The target was exosporium protein C from Bacillaceae, or possibly one domain of it, and the binder was a nanobody. The site lay mostly in loops, where a group of leucines adjoined an acidic stretch.

Target sequence: MAKQIFGFGSSVPTSASESLNRTIPMTPQSIKLAAFGLFVPNQSNNVLLNATVGVKATALTPTALFTIFRNSAVIFTTRITLDEDVGDFQTISFQAIETNAPGGYHSYSVRVELDSSLLLDQAEVIGPITFSGYSIG

Starting nanobody: QVQLVESGGGLVQAGGSLRLSCTASGRTSSINSRAWFRQAPGKEREFLATVRLKRGKTYYMDSVKGRFTISRDKGKNTVYLQMDSLKPEDTAVYYCTAYTIEGGKKLYWGQGTQVTVSS

All effects on binding were estimated from computed structures, and none was tested experimentally. Numbering ran sequentially along each chain, without an antibody scheme.

In the starting model, the nanobody's CDR2 loop faced target Leu60 and the acidic Asp83, Glu84 and Asp85. Framework residues Phe37, Phe47, Met61 and Trp109 covered target Leu118, Leu119 and Leu120, while CDR3 reached Thr61, Thr63, Leu119 and Asp121. This nanobody served as the first lead, and each substitution was made in the current lead and judged against it.

The first design, p.Arg55Asp in CDR2, ranked lower. Arginine had rested against target Asp85 and hydrogen-bonded to its backbone, whereas the variant could not be placed reliably. Bringing one carboxylate up to another probably caused repulsion.

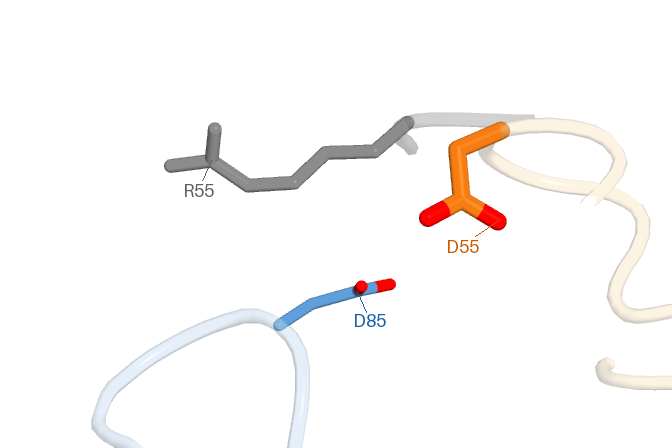
The p.Arg55Asp substitution beside target Asp85, with the old side chain gray, the new one orange and the target blue. In every panel, a dashed line is a polar contact in that particular model; the text counts only contacts that most of the models share.

In CDR3, p.Tyr99Arg was predicted to be damaging. The tyrosine had lain against target Leu119, and no dependable binding mode emerged with arginine. A charged group is costly to strip of water, and a leucine neighbor would presumably have offered little in return.

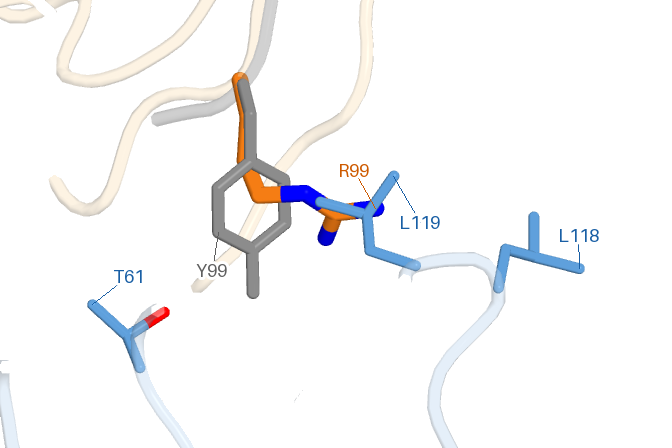
The p.Tyr99Arg variant laid onto the earlier pose, near target Thr61, Leu118 and Leu119.

The CDR2 substitution p.Arg52Tyr ranked below the current lead. Arg52 had formed salt bridges with target Asp83 and Asp85, leaned on Leu60 and hydrogen-bonded to that leucine's backbone. The variant's placement was uncertain, but a neutral ring could not have reproduced the charge pairing.

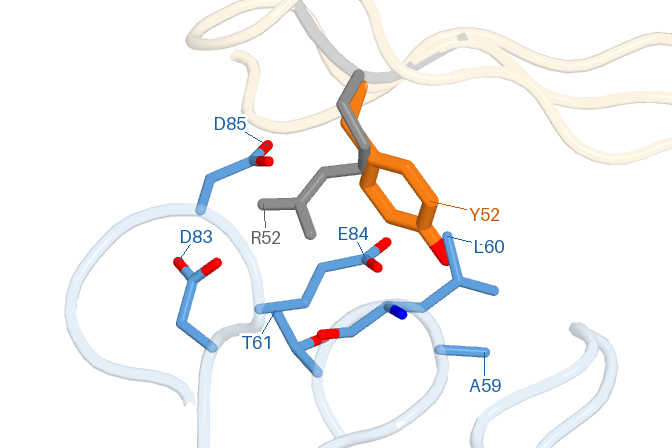
The p.Arg52Tyr variant overlaid on the earlier pose, with target Leu60, Asp83, Glu84 and Asp85.

Back at position 55, p.Arg55Lys was predicted to be advantageous and became the current lead. Lysine kept both the positive charge and the packing against target Asp85, but lost the backbone hydrogen bond. That bond was apparently dispensable, although the contacts did not explain the gain.

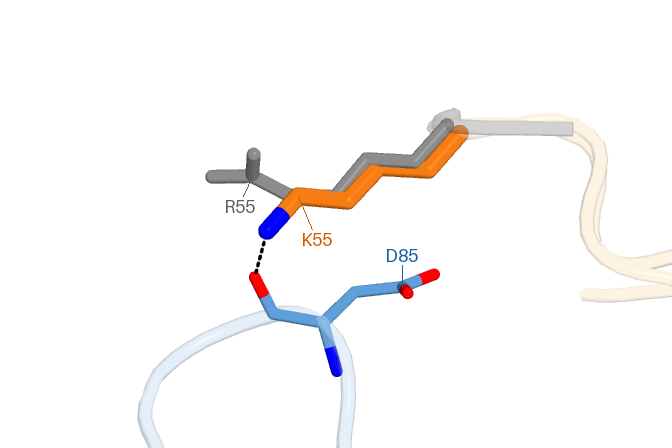
The p.Arg55Lys substitution next to target Asp85.

With p.Thr50Trp in CDR2, the design ranked far lower. The small threonine had fitted against target Leu60, and the tryptophan variant found no convincing pose. Its large indole ring probably exceeded the available space.

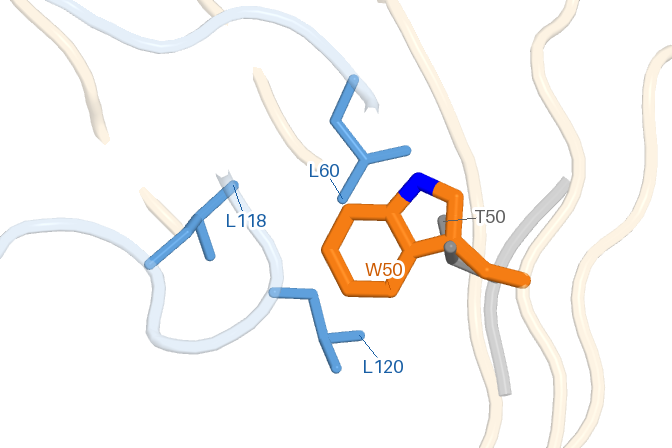
The p.Thr50Trp substitution with target Leu60, Leu118 and Leu120.

The CDR3 substitution p.Ile101Leu was predicted to be tolerated, with no clear gain, and was not retained. Isoleucine had grazed target Thr61, while leucine brushed Thr61, Thr81 and Asp83. Elsewhere, binder Lys54 lost its packing against target Asp85. Such light contact seemed to leave little to distinguish the two isomers.

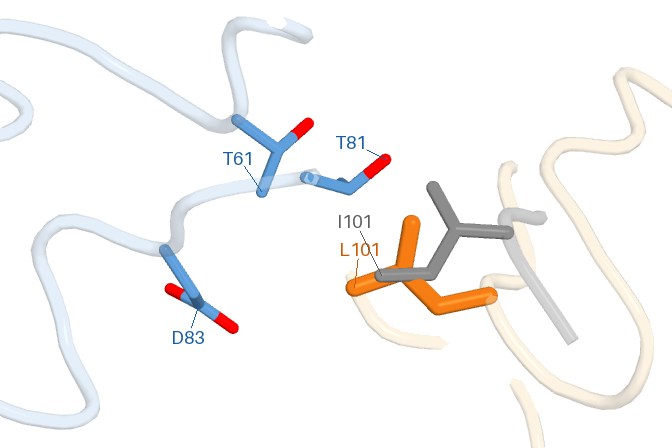
The p.Ile101Leu substitution near target Thr61, Thr81 and Asp83.

Removing a CDR2 side chain through p.Arg52Gly was predicted to be severely harmful. In the current lead, Arg52 lay against target Leu60 and paired with Asp83, Glu84 and Asp85. Glycine offered neither the packing surface nor the charge, which plausibly explained why no reliable complex emerged.

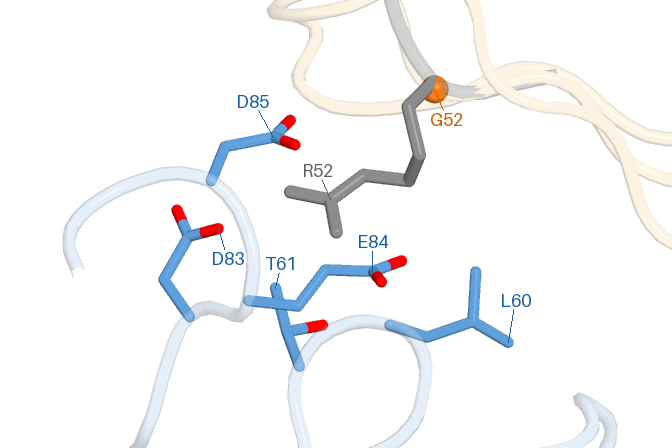
The p.Arg52Gly variant laid onto the earlier pose, with target Leu60, Asp83, Glu84 and Asp85.

At the same position, p.Arg52Asn ranked far lower. Asparagine could donate hydrogen bonds, but it was short and uncharged, and its pose remained unresolved. Together with tyrosine and glycine, it suggested that the target's acidic loop called for both reach and positive charge here.

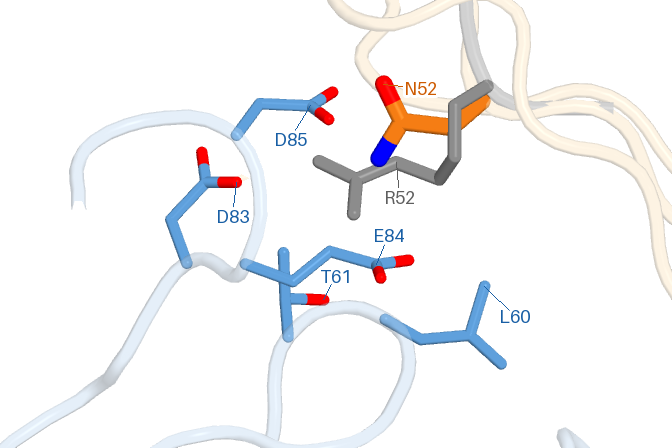
The p.Arg52Asn variant overlaid on the earlier pose, beside target Leu60, Asp83, Glu84 and Asp85.

In CDR3, p.Lys105Arg was predicted to be strongly damaging. Lysine had hydrogen-bonded to target Thr63 and the backbone of Thr61 while forming a salt bridge with Asp121. Arginine preserved the charge, yet the variant could not be positioned with confidence. Its broad, flat guanidinium group may have fitted poorly among partners arranged around a compact amine.

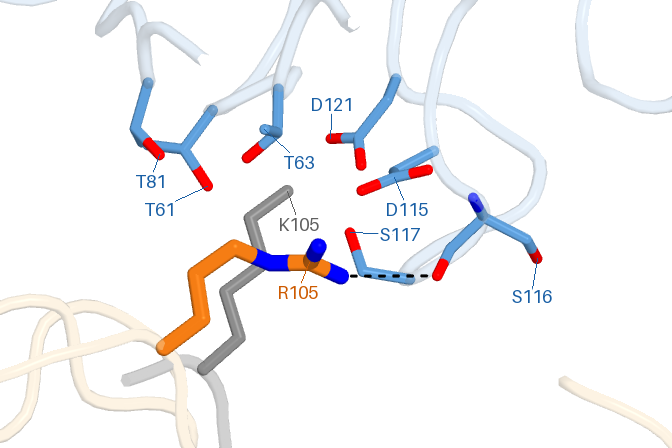
The p.Lys105Arg substitution among target residues including Thr61, Thr63 and Asp121.

Shortening a CDR3 side chain with p.Leu107Val gave a design that ranked lower. Leucine had only just reached target Leu118, and valine made no consistent contact with the target. The longer chain may have helped cover the hydrophobic patch or support CDR3, but so faint a contact left the cause uncertain.

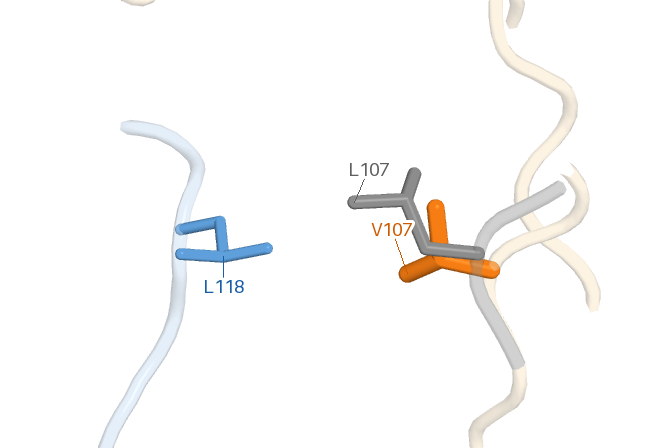
The p.Leu107Val substitution near target Leu118.

The CDR1 substitution p.Ser33Gly was predicted to be very harmful. Serine had made only glancing contact with target Leu119, too little to explain why the variant lacked a trustworthy pose. One possibility was that glycine's backbone freedom had loosened the loop.

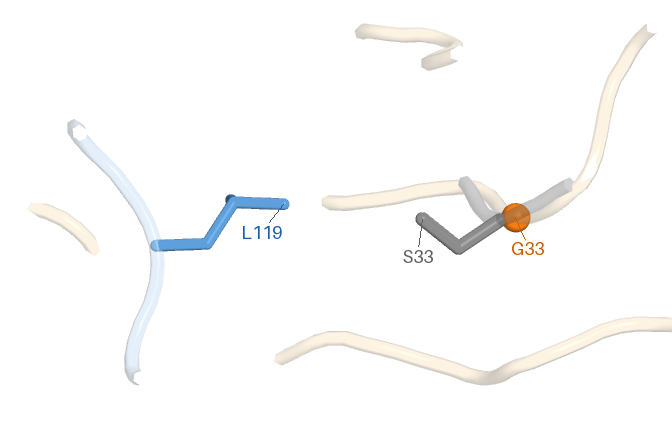
The p.Ser33Gly variant laid onto the earlier pose, near target Leu119.

In CDR2, p.Thr50Val ranked higher and joined Lys55 in the current lead. Valine sat against target Leu60 just as threonine had, with nearly the same shape but a methyl group in place of the hydroxyl. Read alongside the tryptophan design, this suggested a confined, nonpolar space suited to a small hydrophobic residue.

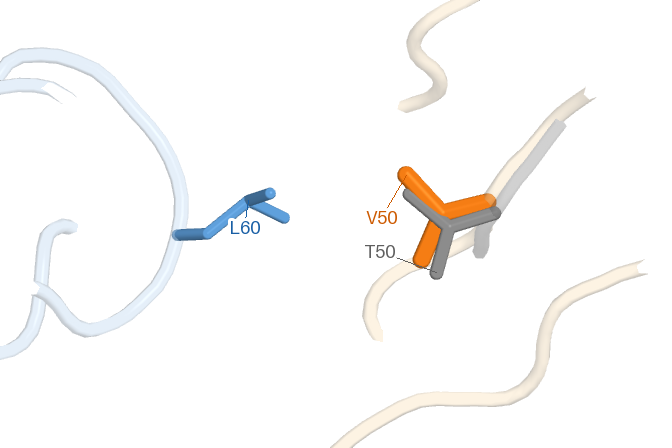
The p.Thr50Val substitution beside target Leu60.

The next design, p.Tyr99Val in CDR3, was predicted to be helpful and was carried forward. Tyrosine had packed against target Leu119, whereas valine only skimmed Leu119 and Thr61. Around it, binder Val50 gained contact with target Leu119, and binder Ile101 with target Asp83. Binder Lys105 exchanged its hydrogen bond to target Thr63 for a new one to Thr61. A small, neutral side chain may have let its neighbors settle closer, as the long, charged arginine presumably had not.

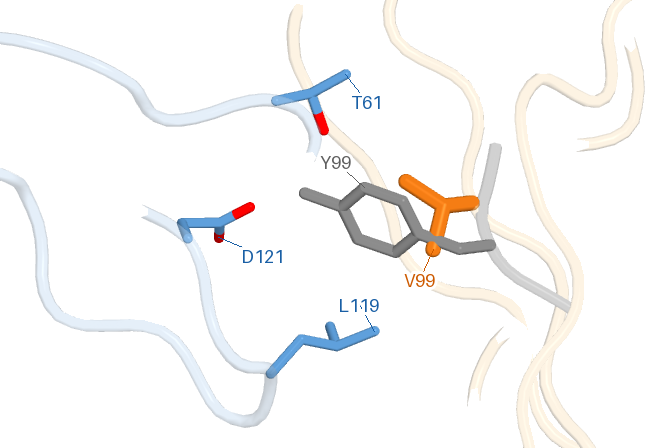
The p.Tyr99Val substitution with target Thr61, Leu119 and Asp121.

Against this new lead, p.Tyr59Leu in CDR2 ranked lower. Tyrosine had stretched across target Ala59, Leu60 and Glu84 and hydrogen-bonded to the glutamate, but leucine retained only Leu60. Binder Phe37, Phe47 and Val50 also parted from target Leu119. New contacts, including binder Phe47 with target Leu118 and binder Met61 with target Leu119, apparently did not compensate.

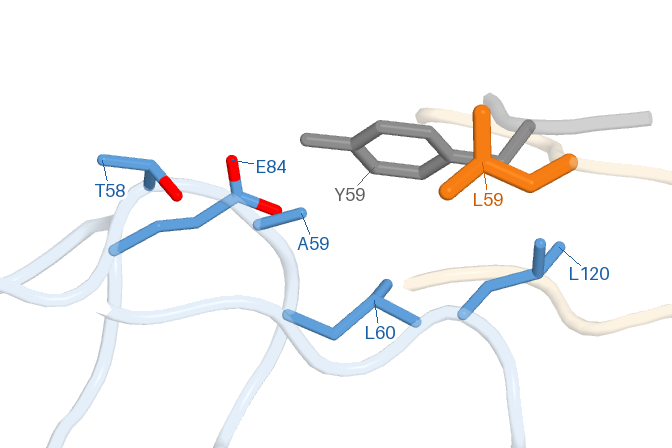
The p.Tyr59Leu substitution with target Thr58, Ala59, Leu60, Glu84 and Leu120.

Adding a charge to CDR3 through p.Leu107Glu was predicted to be highly damaging. Leucine had lightly touched target Leu118 and Leu119, and the glutamate variant yielded no credible arrangement. A carboxylate was probably ill suited to those nonpolar neighbors, and the valine design suggested that length or shape mattered as well.

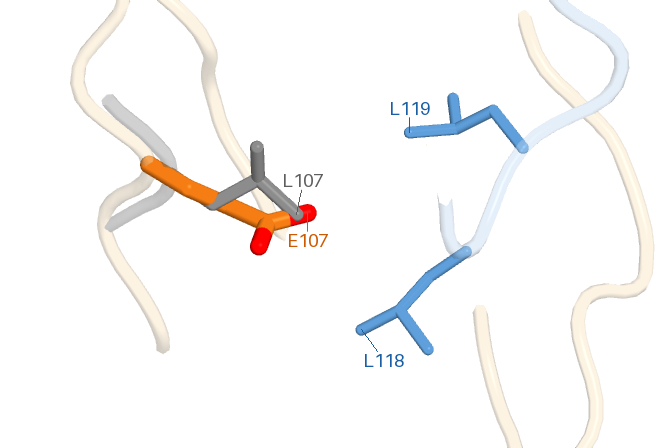
The p.Leu107Glu variant overlaid on the earlier pose, near target Leu118 and Leu119.

The design carrying p.Tyr59Glu in CDR2 ranked far lower. Tyrosine's packing and hydrogen bond gave way to marginal contact with target Leu60 and Leu120, and binder Phe37, Phe47 and Val50 again lost target Leu119. Since both replacements disturbed the same contacts, the ring probably helped orient the nanobody. Repulsion from target Glu84 could have explained why glutamate fared worse than leucine.

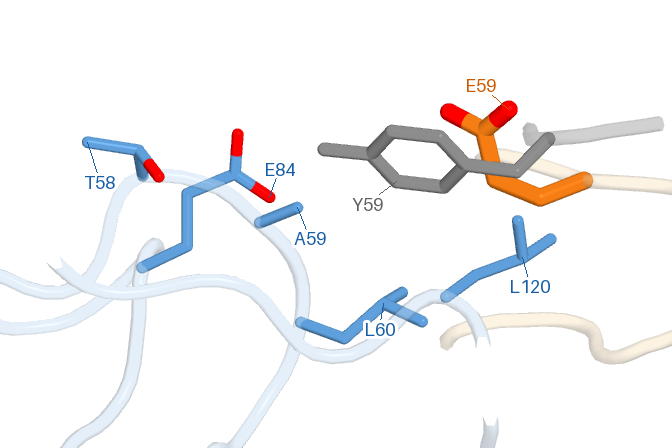
The p.Tyr59Glu substitution with target Thr58, Ala59, Leu60, Glu84 and Leu120.

In CDR1, p.Ala35Trp was predicted to be severely damaging. Alanine had scarcely reached target Leu119, while tryptophan pressed against Leu60 and Leu118. However, binder Phe47 and Val50 lost target Leu119, and binder Met61 lost target Leu120. The large ring appeared to make its own contacts at the expense of the surrounding packing.

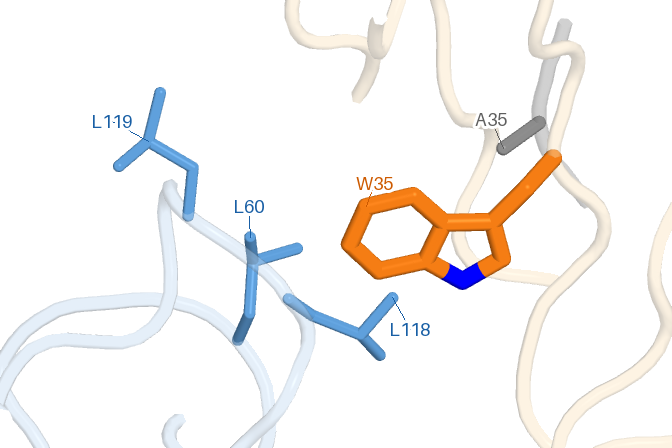
The p.Ala35Trp substitution among target Leu60, Leu118 and Leu119.

The CDR2 substitution p.Lys55Tyr was predicted to be harmless, ranking about level with the current lead, so lysine stayed. Tyrosine lay against target Asp85 as lysine had. Positive charge therefore seemed optional here, although the aspartate design had argued against a negative one.

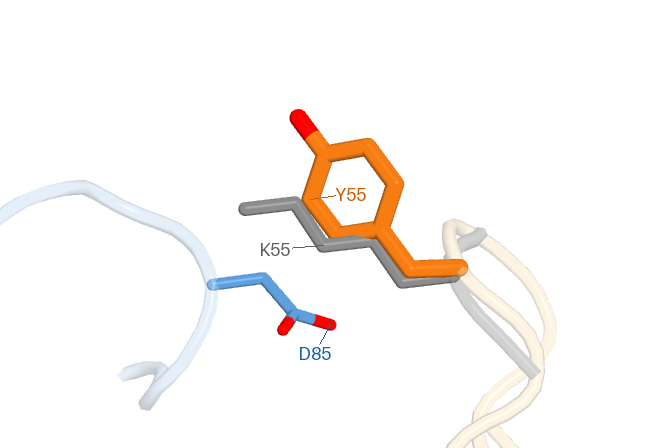
The p.Lys55Tyr substitution beside target Asp85.

The best design overall combined p.Thr50Val, p.Arg55Lys and p.Tyr99Val. It ranked far higher than the starting nanobody, and its interface was predicted with moderate confidence.

Final nanobody: QVQLVESGGGLVQAGGSLRLSCTASGRTSSINSRAWFRQAPGKEREFLAVVRLKKGKTYYMDSVKGRFTISRDKGKNTVYLQMDSLKPEDTAVYYCTAVTIEGGKKLYWGQGTQVTVSS

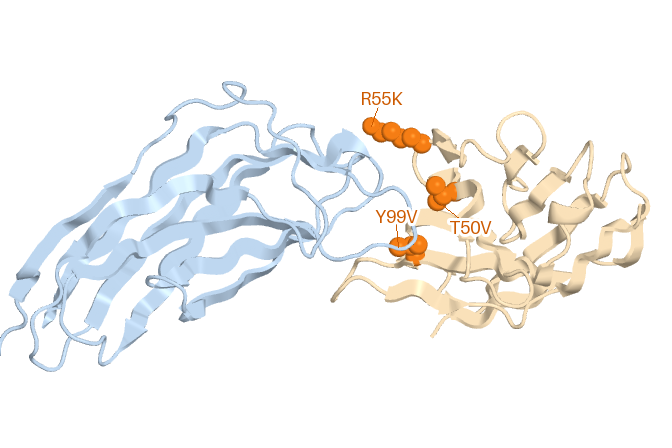
The whole final complex, with the target pale blue, the binder pale orange and the side chains that differed from the start as orange spheres.

Taken together, the predictions favored a binder that met the target's acidic loop with positive and hydrogen-bonding groups. Binder Arg52 paired with target Asp83, Glu84 and Asp85, supported by binder Lys57 at Glu84 and binder Asn32 at Asp83. Binder Tyr59 supplied both a ring for target Leu60 and a hydrogen bond for Glu84. Position 55 accepted lysine or tyrosine, whereas position 105, facing target Thr61 and Asp121, strongly preferred lysine to arginine. Isoleucine and leucine served about equally at position 101.

Over the target's leucines, the favored surface was nonpolar and closely fitted. It was built from binder Phe37, Phe47, Met61 and Trp109, which were never varied, with compact valines at positions 50 and 99 and leucine at 107. The predictions argued against tryptophan at 35 or 50, acidic residues at 55, 59 or 107, arginine at 99, glycine at 33, and giving up either Arg52 or Tyr59.